Scientist: A helical tryptophan marks the site on our target, an OmpA family protein from Xanthomonadaceae.

The target reads: MQAGADSKATLYFEVGSAALPADFETALSGVYHRMQRDPALKARVSGFHDRSGDPAANAELAKQRASVVHDWLIAQGIAAERVSMDKPAETTGDGNANDARRVEVLVE

The starting minibinder reads: MSEEFRKALEEFERKIEEGGLSALELVALAFELRMKFGEEKEKYKDYIYSVMRKRKEIRRRLNQ

Modelled complex:
Amino acid sequence: MQAGADSKATLYFEVGSAALPADFETALSGVYHRMQRDPALKARVSGFHDRSGDPAANAELAKQRASVVHDWLIAQGIAAERVSMDKPAETTGDGNANDARRVEVLVE
Amino acid sequence: MSEEFRKALEEFERKIEEGGLSALELVALAFELRMKFGEEKEKYKDYIYSVMRKRKEIRRRLNQ
Repeated sequence: MQAGADSKATLYFEVGSAALPADFETALSGVYHRMQRDPALKARVSGFHDRSGDPAANAELAKQRASVVHDWLIAQGIAAERVSMDKPAETTGDGNANDARRVEVLVE
Repeated sequence: MSEEFRKALEEFERKIEEGGLSALELVALAFELRMKFGEEKEKYKDYIYSVMRKRKEIRRRLNQ
């Protein structure tokens, strides 16, 4: 509760797409404003994919999704050294493919 | 730096300096650079990111 709403953002993507989803500004606003308020904070951007389909294409798409979120933060004025990207991860979730097609931004 | 990438980067800079780009439009342009010139974009990423960060400052100045 304390910093949760401003410490993590999750964006969900359409099948096969790295285009920023329509709600992206709303989803990213909390982490963005927190990073503006506190210059010492850094963001870690992680792209996820499901286990179905071609693993190499899935990993590439997850990387592309993370990259557009990463680039958006930089376009808002965040210094590039404050925003890192993790390598793509397979979801560990038990089910819903919609949960797998996401990017998480963690402020730390 | 290849001539094609240099021209693309100059156009990228020019569009940002014009001040009309939304954040979404800028991200789309940066994505196109990655897709067409991935290795070269990676090599010059610090410069590209510095140009991207200027967008916010330019828009702020124009909207004063």

Colleague: Every structure and binding effect here is computed, not measured, and could be mistaken.

Scientist: On binder helix 3, Arg53 lies against target Gly77, Ile78 and Ala79. How does R53E affect the bound state?

Colleague: It is predicted to be greatly destabilised, with no reliable placement. Glutamate may be too short to cover that loop in the same way.

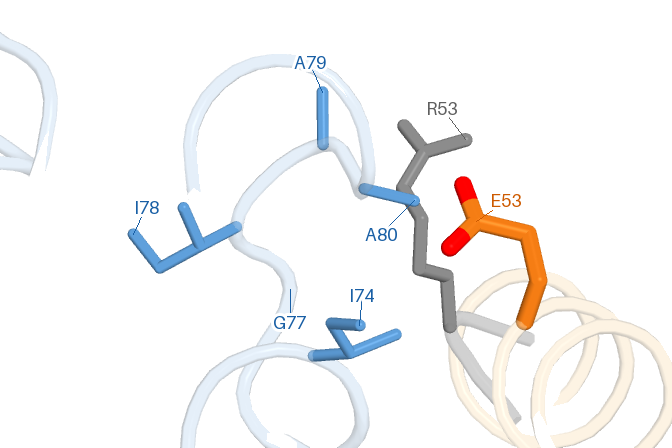
R53E near target Gly77 to Ala80, with the old side chain gray, the new one orange and target residues blue. Only one of the repeated predictions is pictured each time, with dashes for its possible hydrogen bonds; the text counts only contacts that most of the models share.

Scientist: On binder helix 2, Ala23 touches target Trp72, and Val27 touches target Val68, Asp71 and Trp72. Met52, on helix 3, meets that same aspartate. What should A23I+V27I+M52Y do?

Colleague: It is expected to diminish binding sharply. No convincing complex forms. All three side chains grow, so crowding is plausible.

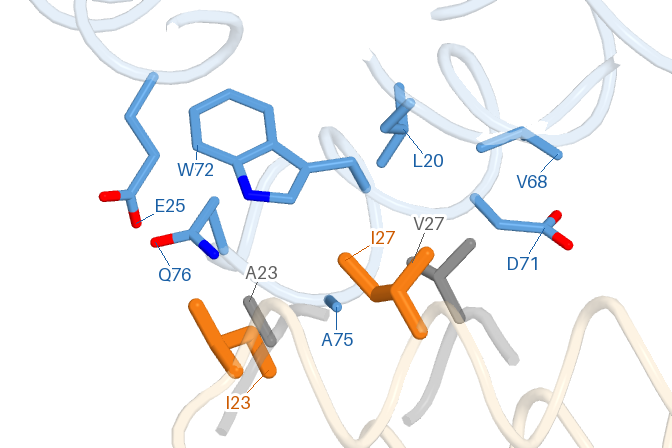
A23I and V27I near target Val68, Asp71 and Trp72.

Scientist: Binder Tyr49 rests on target His70, Ile74 and Ala80, while Arg34 grazes target Ser67, and Arg55 target Ala75 and Gln76. My budget covers only improvements. Does R34A+Y49T+R55K qualify?

Colleague: It doesn't; predicted binding plunges and the pose is uncertain. Losing the tyrosine ring may matter, but that swap isn't isolated.

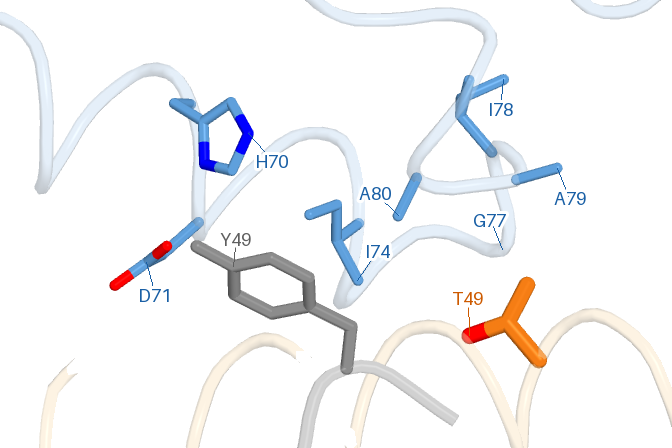
Y49T laid onto the earlier pose, near target His70, Ile74 and Ala80.

Scientist: Binder Lys41 only brushes target Asp71. Changing it and those two arginines, in R34Y+K41R+R55M, does binding go down?

Colleague: Yes, far down in the prediction, with no settled pose. Such light contacts don't explain the loss.

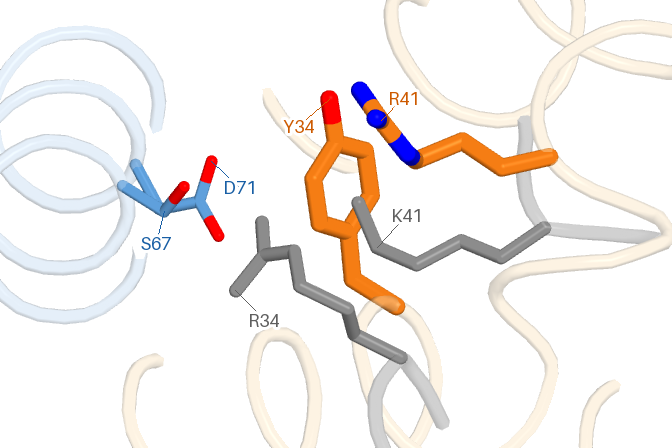
R34Y and K41R laid onto the earlier pose, near target Ser67 and Asp71.

Scientist: True or false: A23E+R34I+M52Q, at positions facing target Trp72, Ser67 and Asp71 respectively, costs binding.

Colleague: True; the predicted loss is large, and docking is unreliable. A charge beside the tryptophan's nonpolar ring is one possible cause.

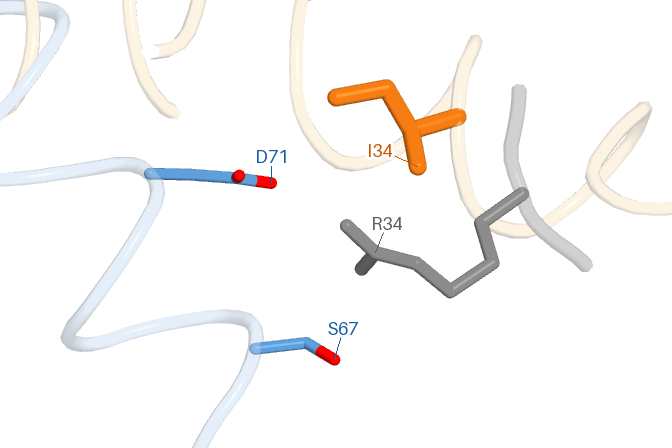
R34I laid onto the earlier pose, near target Ser67 and Asp71.

Scientist: What does V27F do to the bound state, replacing the valine against target Val68, Asp71 and Trp72?

Colleague: It is predicted to destabilise it severely. No clear pose emerges, perhaps because the ring cannot fit between the helices.

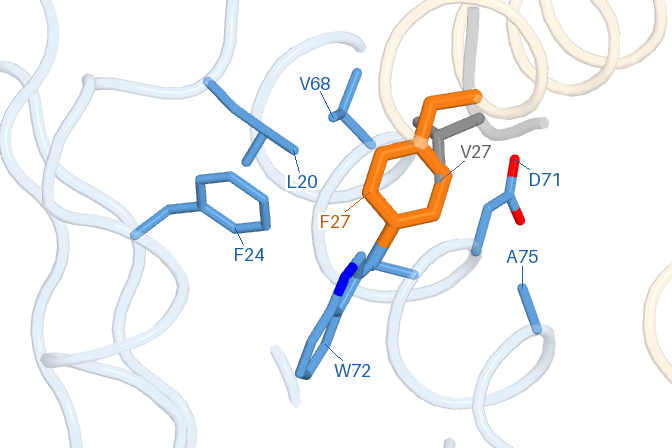
V27F near target Val68, Asp71 and Trp72.

Scientist: In brief, what is expected of R34E, where the helix 2 arginine skims target Ser67?

Colleague: It is expected to enhance binding, and becomes the working design. Binder Glu34 makes no lasting contact, so contacts don't explain the gain, though charge acting at a distance might.

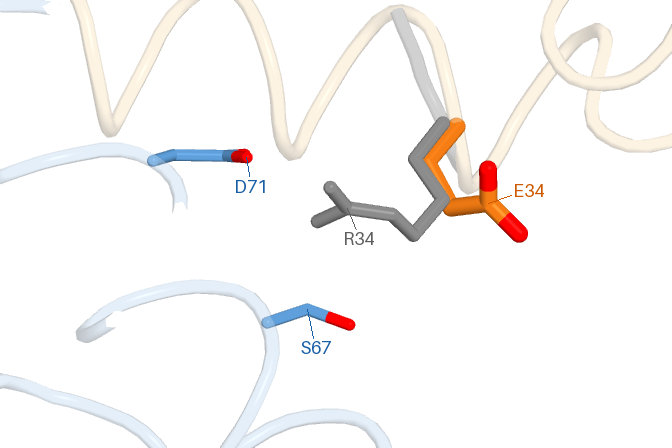
R34E near target Ser67 and Asp71.

Scientist: V27A trims the valine touching target Val68, Asp71 and Trp72. Does it earn a place in my budget?

Colleague: It doesn't; computed binding falls steeply, leaving no dependable pose. This design seems to need the valine's packing.

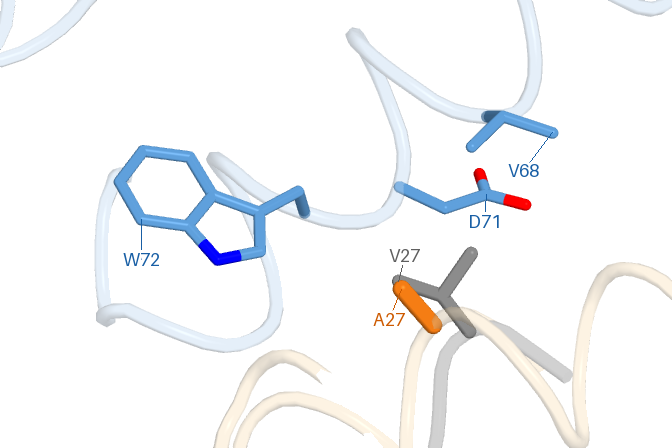
V27A near target Val68, Asp71 and Trp72.

Scientist: Binder Arg53 still covers the target loop, now hydrogen-bonding to its Gly77 backbone. Does R53E lower binding in this background?

Colleague: Yes, predicted binding drops greatly. The binder has no definite placement, possibly because it loses that hold on the loop.

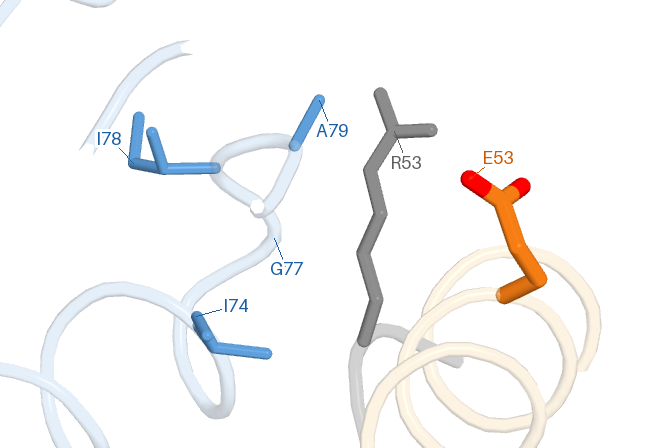
R53E laid onto the earlier pose, near target Gly77, Ile78 and Ala79.

Scientist: Phe31, on binder helix 2, leans on target Gln64 and Val68. True or false: F31L costs binding.

Colleague: False; predicted binding is about the same, and the swap isn't kept. Leucine touches target Ala18 and Val68, apparently an adequate hydrophobic substitute.

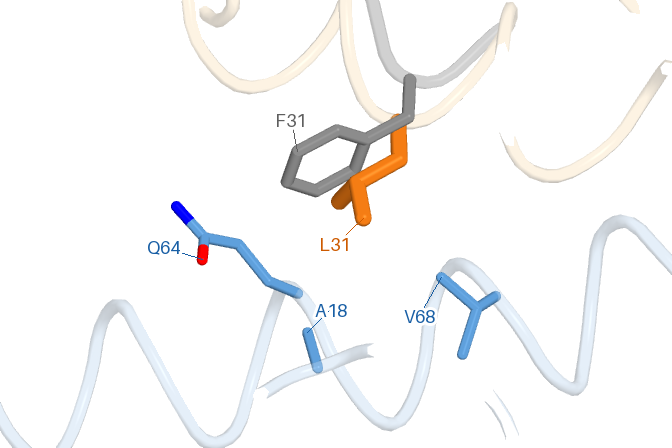
F31L near target Ala18, Gln64 and Val68.

Scientist: Arg55, on binder helix 3, now hydrogen-bonds to target Gln76 and the Ala75 backbone. How would you characterise the bound state after R55H?

Colleague: Strongly destabilised, as modelled. Histidine only grazes target Ala75, probably lacking the reach to make both bonds.

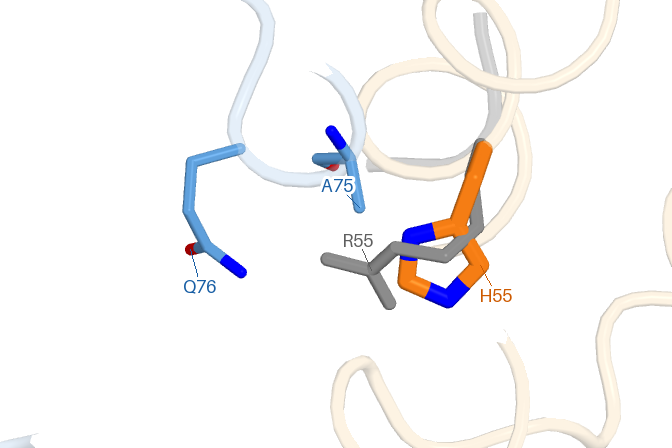
R55H near target Ala75 and Gln76.

Scientist: Binder Lys56 hydrogen-bonds to target Tyr32 and touches Gln76, while Glu10, on binder helix 1, has no regular partner. What is expected of E10A+R55H+K56P?

Colleague: It is expected to diminish binding greatly. The pose shifts, none of the new residues holds the target, and binder Arg53 loses its backbone bond. The helix 3 swaps are the likelier causes.

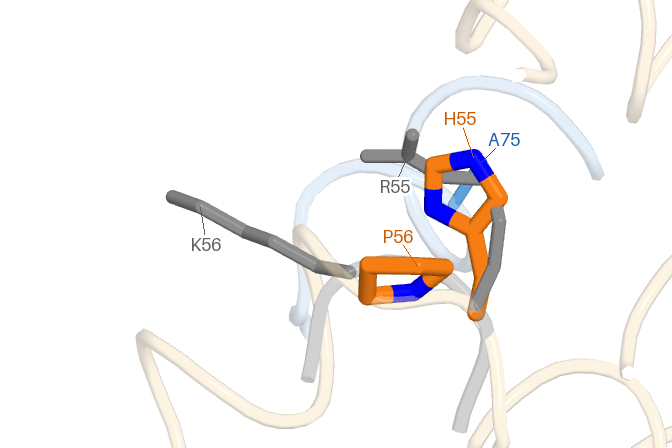
K56P and R55H near target Ala75, with the old binder laid onto the new pose.

Scientist: Does K56P alone, removing the lysine at target Tyr32 and Gln76, qualify as an improvement?

Colleague: It doesn't; predicted binding is far weaker. Proline makes no stable contact and, lacking a backbone NH, may also distort the helix.

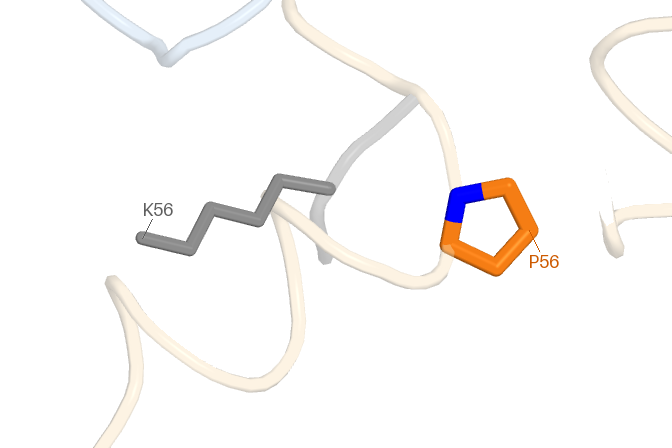
K56P, with the old binder laid onto the new pose and no target residue close enough to draw.

Scientist: Back at the valine facing target Val68, Asp71 and Trp72, does binding go down after V27Y?

Colleague: Yes, it is predicted to fall a long way, without a credible pose. As with phenylalanine, the ring probably needs too much room.

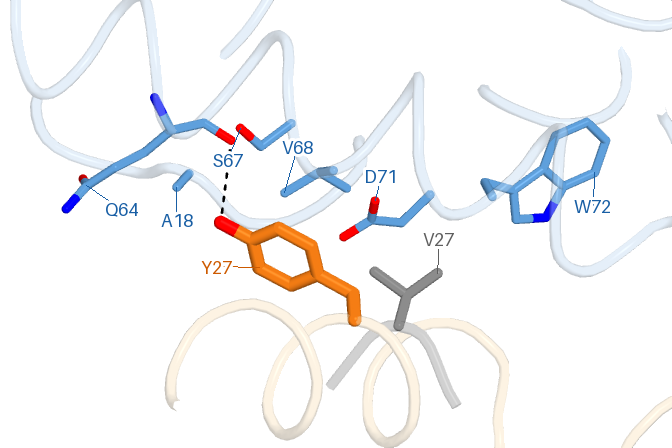
V27Y near target Val68, Asp71 and Trp72.

Scientist: Leu24, on binder helix 2, nestles against target Leu20 and Phe24. True or false: L24A sacrifices binding.

Colleague: False; modelled binding is roughly retained, though the working design keeps leucine. Alanine just brushes target Phe24 and Trp72, suggesting bulk here is dispensable.

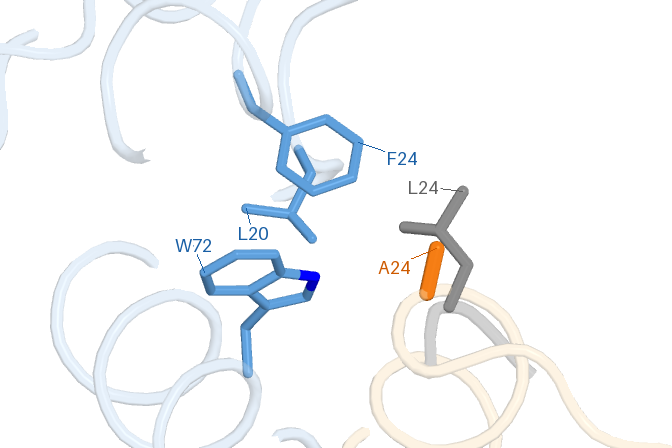
L24A near target Leu20, Phe24 and Trp72.

Scientist: R55A removes the arginine bonded to target Ala75 and Gln76. What happens to the bound state?

Colleague: It is predicted to be heavily destabilised, with no trustworthy pose. Together with histidine's result, that suggests the arginine's hydrogen bonding matters.

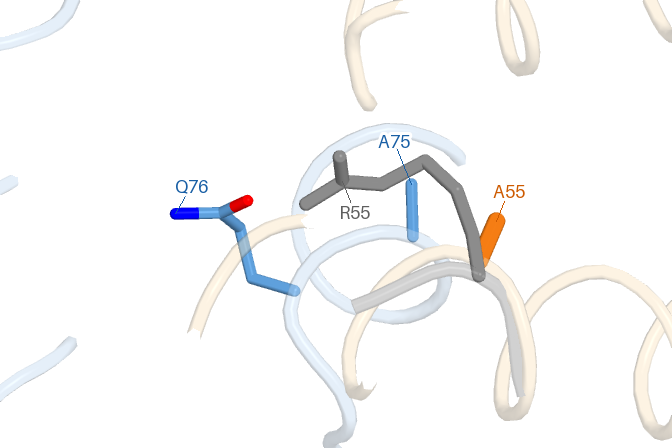
R55A laid onto the earlier pose, near target Ala75 and Gln76.

Scientist: Lys41, on binder helix 3, currently has no persistent target contact. What is the short answer on K41Y?

Colleague: It is expected to enhance binding, and joins R34E in the working design. Tyrosine only skims target Asp71, too little to explain the gain.

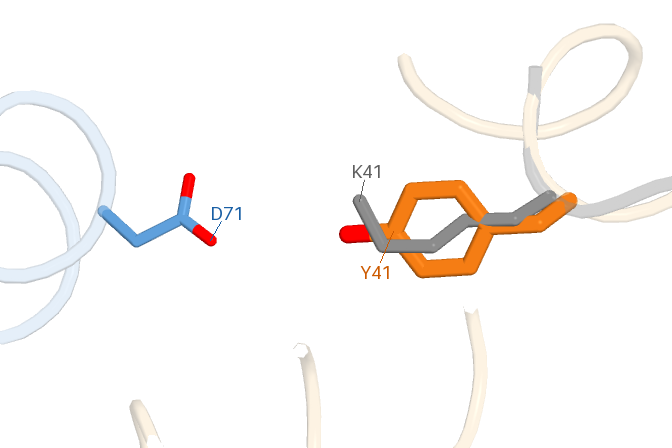
K41Y near target Asp71.

Scientist: Binder Val27 still meets target Val68, Asp71 and Trp72, Phe31 meets target Gln64, and Arg53 holds the target's Gly77 loop. Does V27A+F31L+R53E qualify for my budget?

Colleague: It qualifies; predicted binding rises, and all three are kept. Ala27 retains target Asp71 and Trp72, while Leu31 touches target Ala18, Gln64 and Val68. Glu53 lies against target Ile74, Ala79 and Ala80, hydrogen-bonding to the Ala80 backbone. Elsewhere, binder Glu34 gains a hydrogen bond to target Ser67 and binder Glu42 a salt bridge to target Lys63, while binder Arg55 and Lys56 lose contacts with target Gln76.

Singly, before K41Y, two of these swaps are predicted to be very damaging and the other neutral. Together they may let the helices settle differently, perhaps helped by binder Tyr41, but no one swap can take the credit.

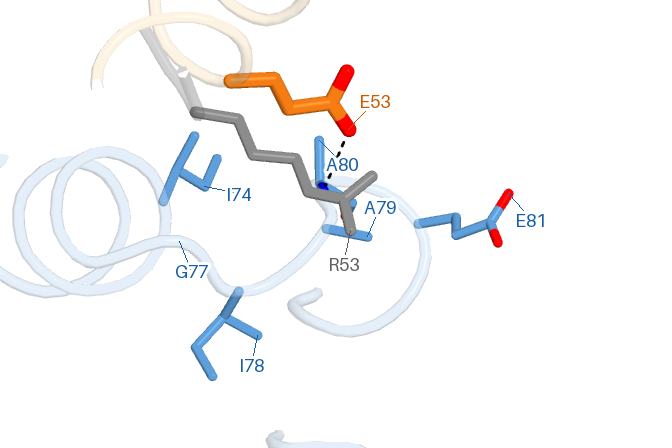
R53E near target Ile74, Ala79 and Ala80.

Scientist: Binder Arg55 still rests on target Ala75 and bonds to its backbone. Does R55H lower binding now?

Colleague: Yes, predicted binding goes down, so arginine stays. Histidine keeps the backbone bond but loses the packing, suggesting that arginine's long side chain also contributes.

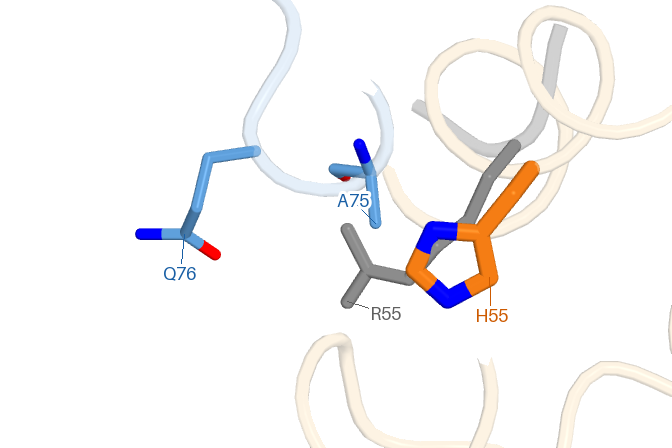
R55H near target Ala75 and Gln76.

Scientist: Which design comes out best overall?

Colleague: The one carrying V27A+F31L+R34E+K41Y+R53E. It is predicted to bind far better than the start, with a confidently modelled interface.

Its sequence is: MSEEFRKALEEFERKIEEGGLSALELAALALELEMKFGEEYEKYKDYIYSVMEKRKEIRRRLNQ

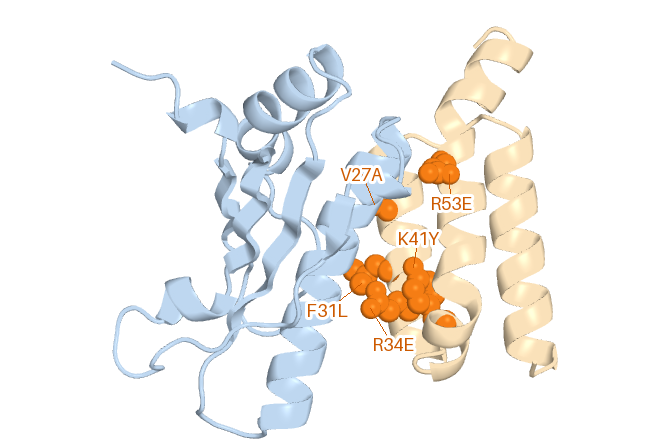
The whole final complex, with the target pale blue, the binder pale orange and side chains that differ from the start as orange spheres.

Scientist: So what does this target want from a binder?

Colleague: The predictions favor compact nonpolar side chains along binder helix 2: Ala23 and Ala27 against target Trp72, Leu26 against target Ala75, and Leu31 against target Val68. Binder positions 24 and 31 each tolerate a smaller hydrophobic residue.

Beside that patch, they favor acidic groups. In the final model, binder Glu34 and Glu42 both form salt bridges with target Lys63, although Glu34 also sits near the like charge of target Glu60. On helix 3, Tyr49 covers target His70, Met52 meets target Asp71, and Arg55 supplies length and a hydrogen bond at target Ala75. Tyrosine is favored at binder position 41 for unclear reasons.

In the binder, the predictions argue against aromatic rings at 27, proline at 56, and histidine or alanine at 55. Ala27 and Glu53 are favored only as a package with Leu31, in a design already carrying Glu34 and Tyr41. Where either is introduced alone, the original valine or arginine is predicted to bind far better.